Target, a DUF5615 domain-containing protein: MRFLVDAQLPTLLATWIREKGYEVVHTDDLPNKDETEDQEIRVYADINNCIVISKDADFYNSYILRNSPKKLLLISTGNIKNRQLLDLFRKNFSELVKLFSFYSLIEMNNTEIIAHE

Starting minibinder: QNADAKPIVLRFPRPGGANLIRIRRLGDDHFIVALVRERYTGDGGVDRRVLERRRVPRSELAAVLADFRRRARQ

All structures and binding effects described here are computed predictions, not measurements.

## Design 1

Q: If the binder takes proline 7 to isoleucine, valine 9 to arginine and leucine 10 to valine, which way does binding move?

A: Sharply downward, by prediction, so the starting binder remains the parent sequence. Its Pro7 and Val9 pair backbones with the target strand at Ile113 and Ala115, while Leu10 meets target Tyr103. The variant cannot be placed reliably, leaving the cause unclear.

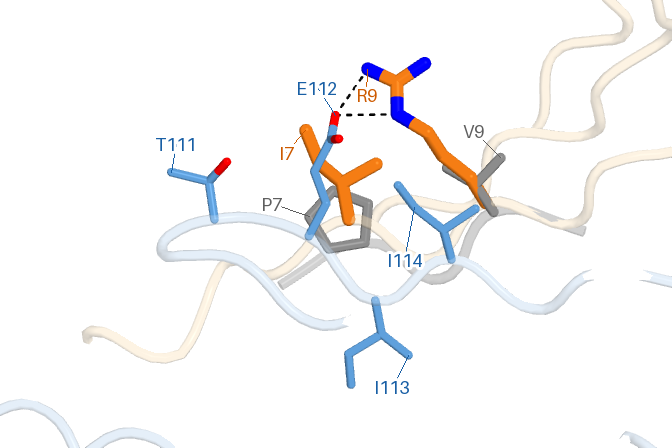
Valine 9 to arginine and proline 7 to isoleucine near target Glu112 and Ile113, with old side chains gray, new ones orange and target residues blue. Each close-up shows one of several predicted models, with close polar atoms joined by dashes; a bond that most other predictions lack is treated as absent in the text.

## Design 2

Q: Is isoleucine 8 to threonine likely to help or hurt?

A: It likely hurts greatly and is dropped. Binder Ile8 lies against Glu95 on a target helix. No dependable complex emerges with threonine, which may be too small or polar.

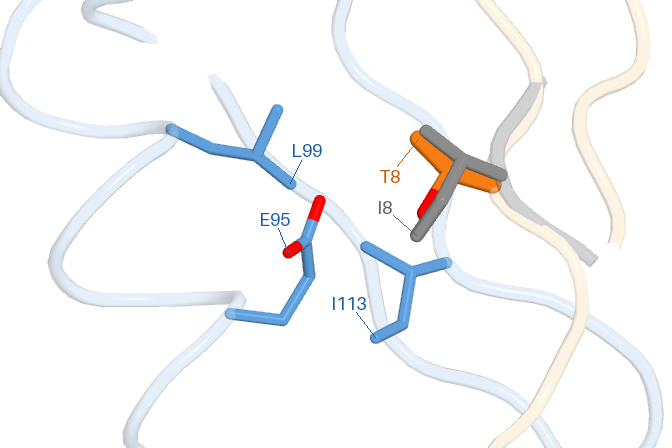
Isoleucine 8 to threonine near target Glu95 and Leu99.

## Design 3

Q: Do isoleucine 8 to methionine, arginine 11 to leucine and arginine 22 to alanine raise or lower affinity?

A: Predicted affinity falls steeply, and the parent sequence stays. Alanine cannot keep Arg22's salt bridge to target Glu112, though any of the replacements could be responsible.

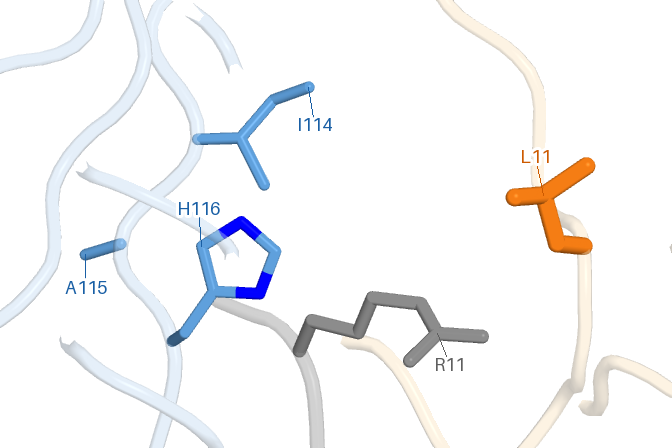
Arginine 11 to leucine, overlaid on the parent's pose, near target His116.

## Design 4

Q: How do isoleucine 8 to arginine, leucine 10 to threonine and phenylalanine 12 to tyrosine change binding?

A: They severely erode modelled binding and are discarded. The original strand residues touch target Glu95, Tyr103 and Glu117, respectively, and added polarity may spoil that fit.

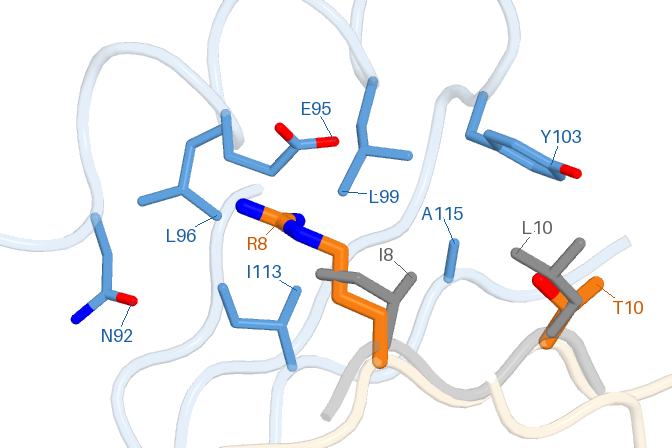
Isoleucine 8 to arginine and leucine 10 to threonine, overlaid near target Leu99 and Tyr103.

## Design 5

Q: Suppose the parent sequence acquires phenylalanine 12 to glutamate, arginine 22 to leucine and arginine 73 to lysine: where does binding go?

A: Far downward, most likely, so none is kept. Leucine cannot form a salt bridge with target Glu112, and the new glutamate may repel target Glu117, the partner of binder Arg73.

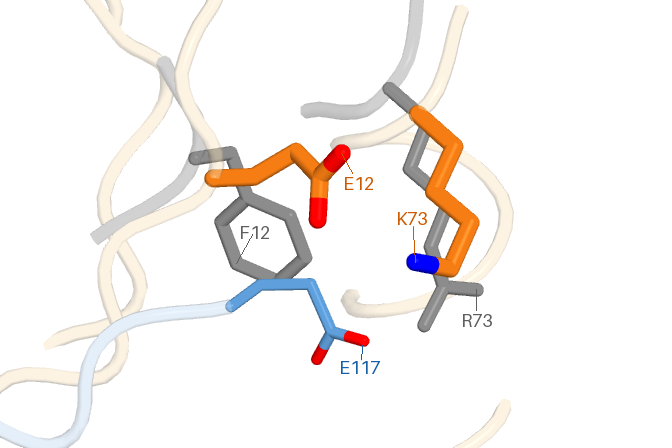
Phenylalanine 12 to glutamate and arginine 73 to lysine near target Glu117.

## Design 6

Q: Would isoleucine 8 to alanine hurt or help?

A: It is expected to hurt badly and is set aside. As with threonine, the binder has no convincing placement, suggesting that this position needs nonpolar bulk.

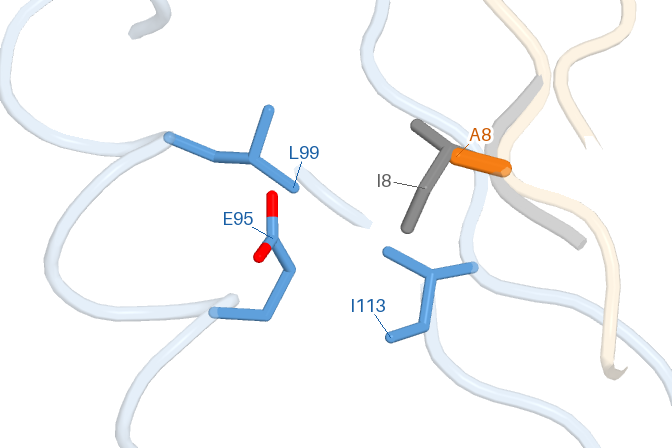
Isoleucine 8 to alanine, overlaid near target Glu95 and Leu99.

## Design 7

Q: With valine 9 to isoleucine, arginine 22 to glutamate and isoleucine 23 to valine, is affinity gained or lost?

A: Much predicted affinity is lost, and the parent sequence stands. Binder Ile23 has no stable target contact, but reversing the charge at position 22 plausibly repels target Glu112.

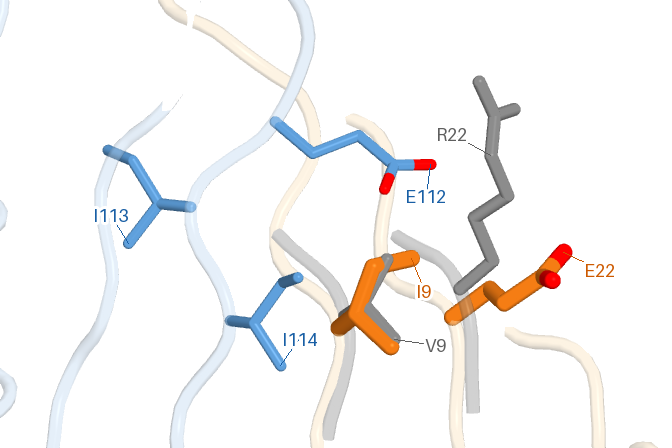
Valine 9 to isoleucine and arginine 22 to glutamate near target Glu112.

## Design 8

Q: What do valine 9 to tryptophan, leucine 10 to glutamate and arginine 73 to histidine do to binding?

A: They greatly weaken computed binding and are dropped. Tryptophan may crowd target Ile114, glutamate may suit target Tyr103 poorly, and histidine probably forfeits the salt bridge to target Glu117.

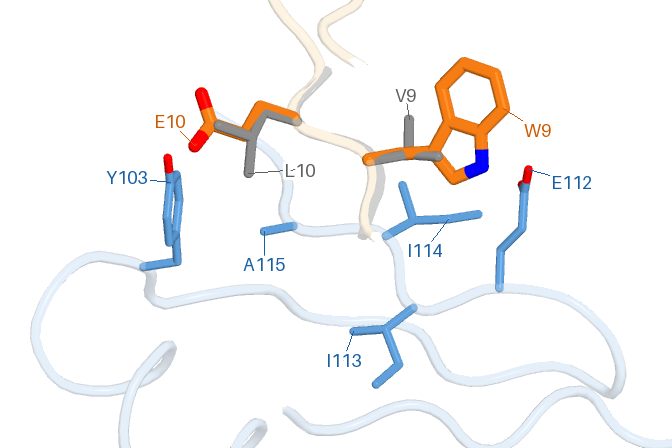
Valine 9 to tryptophan and leucine 10 to glutamate, overlaid near target Tyr103 and Ile114.

## Design 9

Q: Given valine 9 to phenylalanine, arginine 22 to isoleucine and arginine 25 to lysine, which way does binding shift?

A: Steeply down, by prediction, so nothing carries forward. Binder Val9 and Arg22 both meet target Glu112, so extra bulk and lost charge may matter more than replacing Arg25, which lacks a steady target partner.

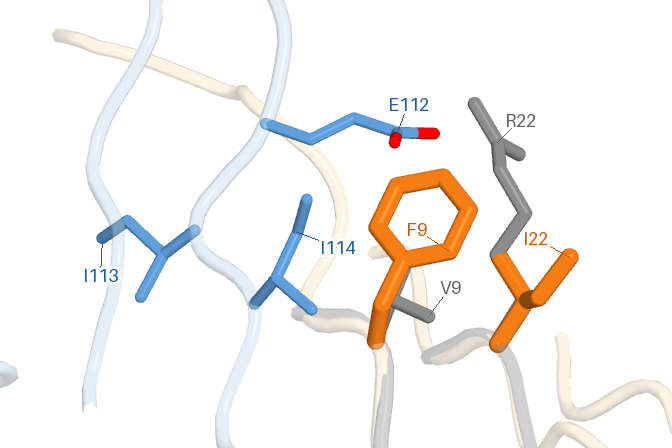
Valine 9 to phenylalanine and arginine 22 to isoleucine, overlaid near target Glu112 and Ile114.

## Design 10

Q: Are isoleucine 8 to methionine, arginine 11 to tryptophan and phenylalanine 12 to arginine likely to help or harm?

A: They likely do great harm and are discarded. The original side chains touch target Glu95, His116 and Glu117, but the variant's structure is too uncertain to assign blame.

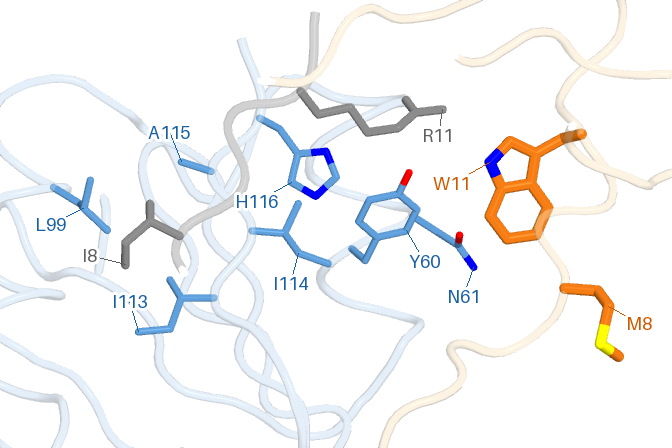
Arginine 11 to tryptophan and isoleucine 8 to methionine, overlaid near target His116 and Leu99.

## Design 11

Q: Does the arginine 11 to isoleucine variant gain or lose affinity?

A: It loses heavily in the prediction and is not kept. Binder Arg11 rests against target His116 and pairs backbones with target Ala115 and Glu117. Isoleucine could make those backbone bonds too, so arginine's reach or charge probably matters.

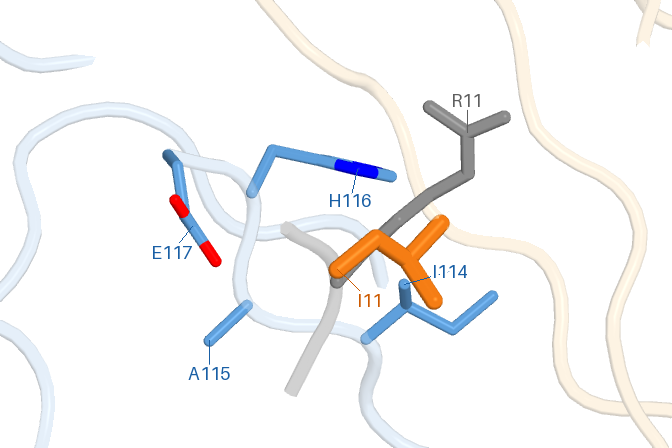
Arginine 11 to isoleucine near target His116 and Glu117.

## Design 12

Q: How does lysine 6 to isoleucine change binding?

A: It boosts predicted binding, giving a new parent sequence. This loop position still touches target Thr111, Glu112 and Ile113. It trades lysine's hydrogen bond to the target Asn110 backbone for packing against target Asn92 and a hydrogen bond to it from the binder backbone. A nonpolar side chain seems to fit better here, even though binder Ile8 loses contact with target Glu95.

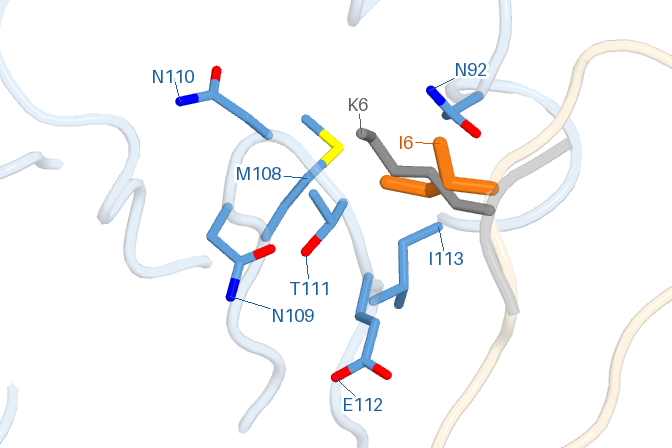
Lysine 6 to isoleucine near target Asn92 and Ile113.

## Design 13

Q: If the parent sequence takes isoleucine 6 to valine, isoleucine 8 to valine and valine 9 to isoleucine, where does binding move?

A: Probably nowhere, so the parent sequence stays. Position 6 loses its packing against target Asn92, and binder Asn2 its hydrogen bond to target Lys91. Position 8 keeps target Leu99 and adds Glu95, while position 9 retains its contacts. These changes may offset one another.

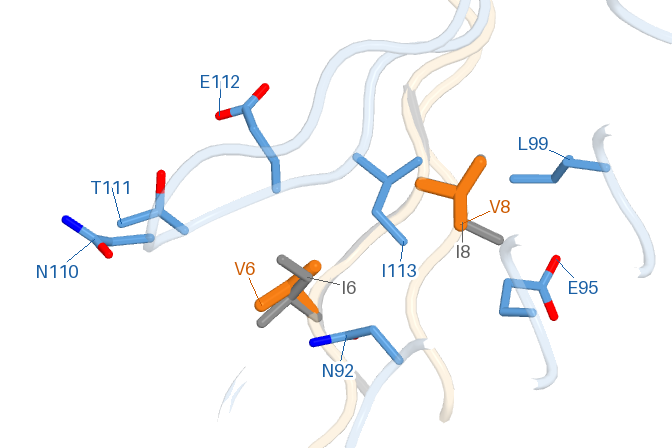
Isoleucines 6 and 8 to valine near target Asn92, Glu95 and Leu99.

## Design 14

Q: Should asparagine 2 to aspartate, alanine 5 to aspartate and valine 9 to isoleucine help or hurt?

A: They likely hurt and are dropped. Neither aspartate engages the target, whereas Asn2 hydrogen-bonds to the target Lys91 backbone and Ala5 grazes that helix. Binder Ile6 also loses its bond to target Asn92. Position 9 keeps its contacts, which casts suspicion on the acidic loop.

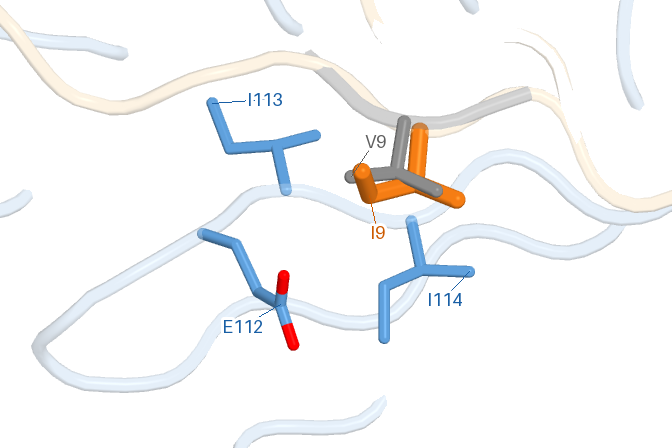
Valine 9 to isoleucine near target Glu112 and Ile114.

## Design 15

Q: With isoleucine 6 to leucine, glycine 42 to proline and aspartate 67 to glutamate, is affinity gained or lost?

A: Predicted affinity is gained, and this becomes the parent sequence. Leu6 keeps isoleucine's contacts and also reaches target Met108, while binder Ile8 regains target Glu95. Better nonpolar packing is a plausible cause, although Pro42 and Glu67 could contribute without steadily touching the target.

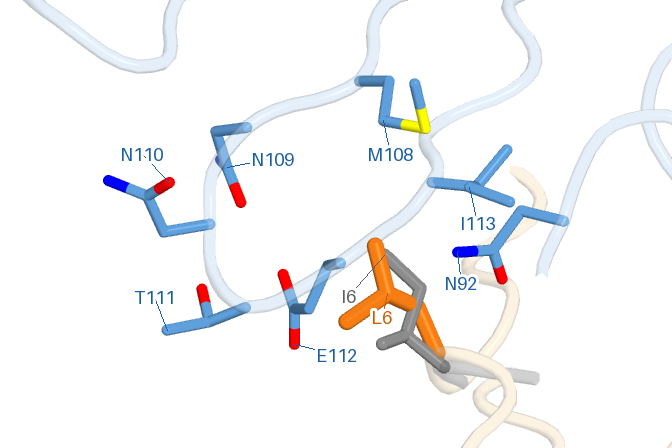
Isoleucine 6 to leucine near target Asn92 and Met108.

## Design 16

Q: How do leucine 6 to threonine, proline 7 to histidine and valine 9 to methionine affect binding?

A: They sharply erode modelled binding and are discarded. Thr6 hydrogen-bonds to target Lys91 and Asn92, and His7 adds a backbone bond to target Thr111. These apparently cannot make up for losing contact with target Met108 and binder Arg22's salt bridge to target Glu112.

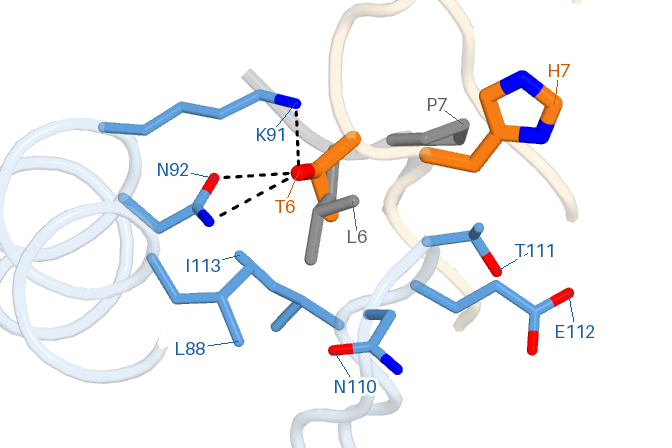
Leucine 6 to threonine and proline 7 to histidine near target Lys91, Asn92 and Thr111.

## Design 17

Q: If the parent sequence acquires glycine 27 to threonine, which way does binding go?

A: It probably stays flat, and the replacement is not kept. Neither residue makes lasting target contact from this loop.

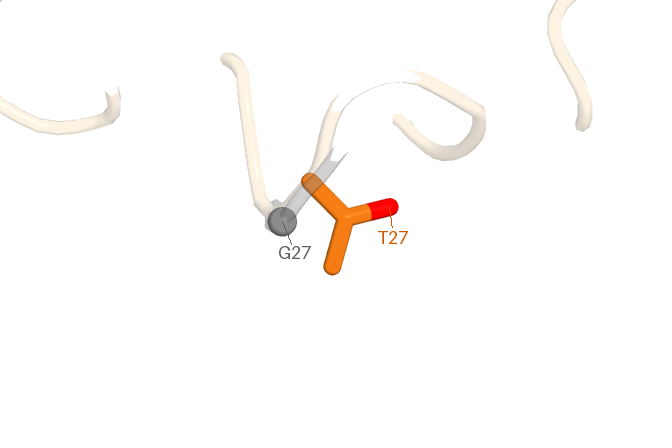
Glycine 27 to threonine, with no target residue close enough to draw.

## What the predictions favor

Design 15 is best overall, with far better predicted binding than the start. It carries lysine 6 to leucine, glycine 42 to proline and aspartate 67 to glutamate.

Final sequence: QNADALPIVLRFPRPGGANLIRIRRLGDDHFIVALVRERYTPDGGVDRRVLERRRVPRSELAAVLAEFRRRARQ

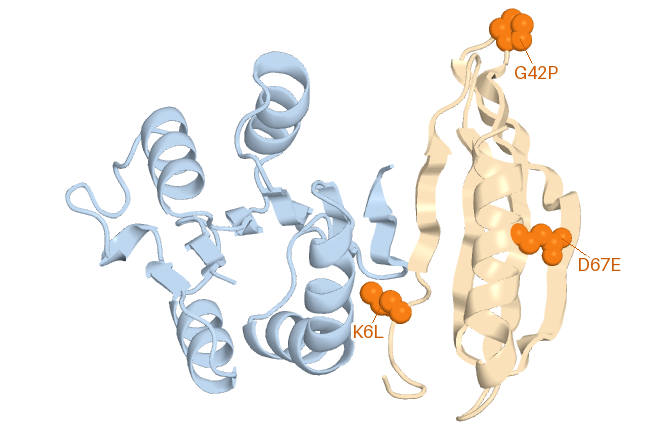
The final complex, with the target pale blue, the binder pale orange and side chains that differ from the start as orange spheres.

The predictions favor a binder whose residues 7, 9 and 11 pair backbones with target Ile113, Ala115 and Glu117. At binder position 6 they favor a nonpolar side chain, with leucine reaching target Met108. The best design also keeps aliphatic Ile8 against target Glu95 and Leu99, compact Val9 against target Ile114, Leu10 against target Tyr103 and Phe12 against target Glu117. Arginines complement the target's acids, with binder Arg22 meeting Glu112, and binder Arg69 and Arg73 meeting Glu117.

The clearest replacements to avoid are alanine or threonine at binder position 8 and isoleucine in place of Arg11. Combined replacements also argue, less certainly, against removing Arg22, putting large residues at position 9, making positions 6, 10 or 12 polar, and adding acids to the binder's opening loop.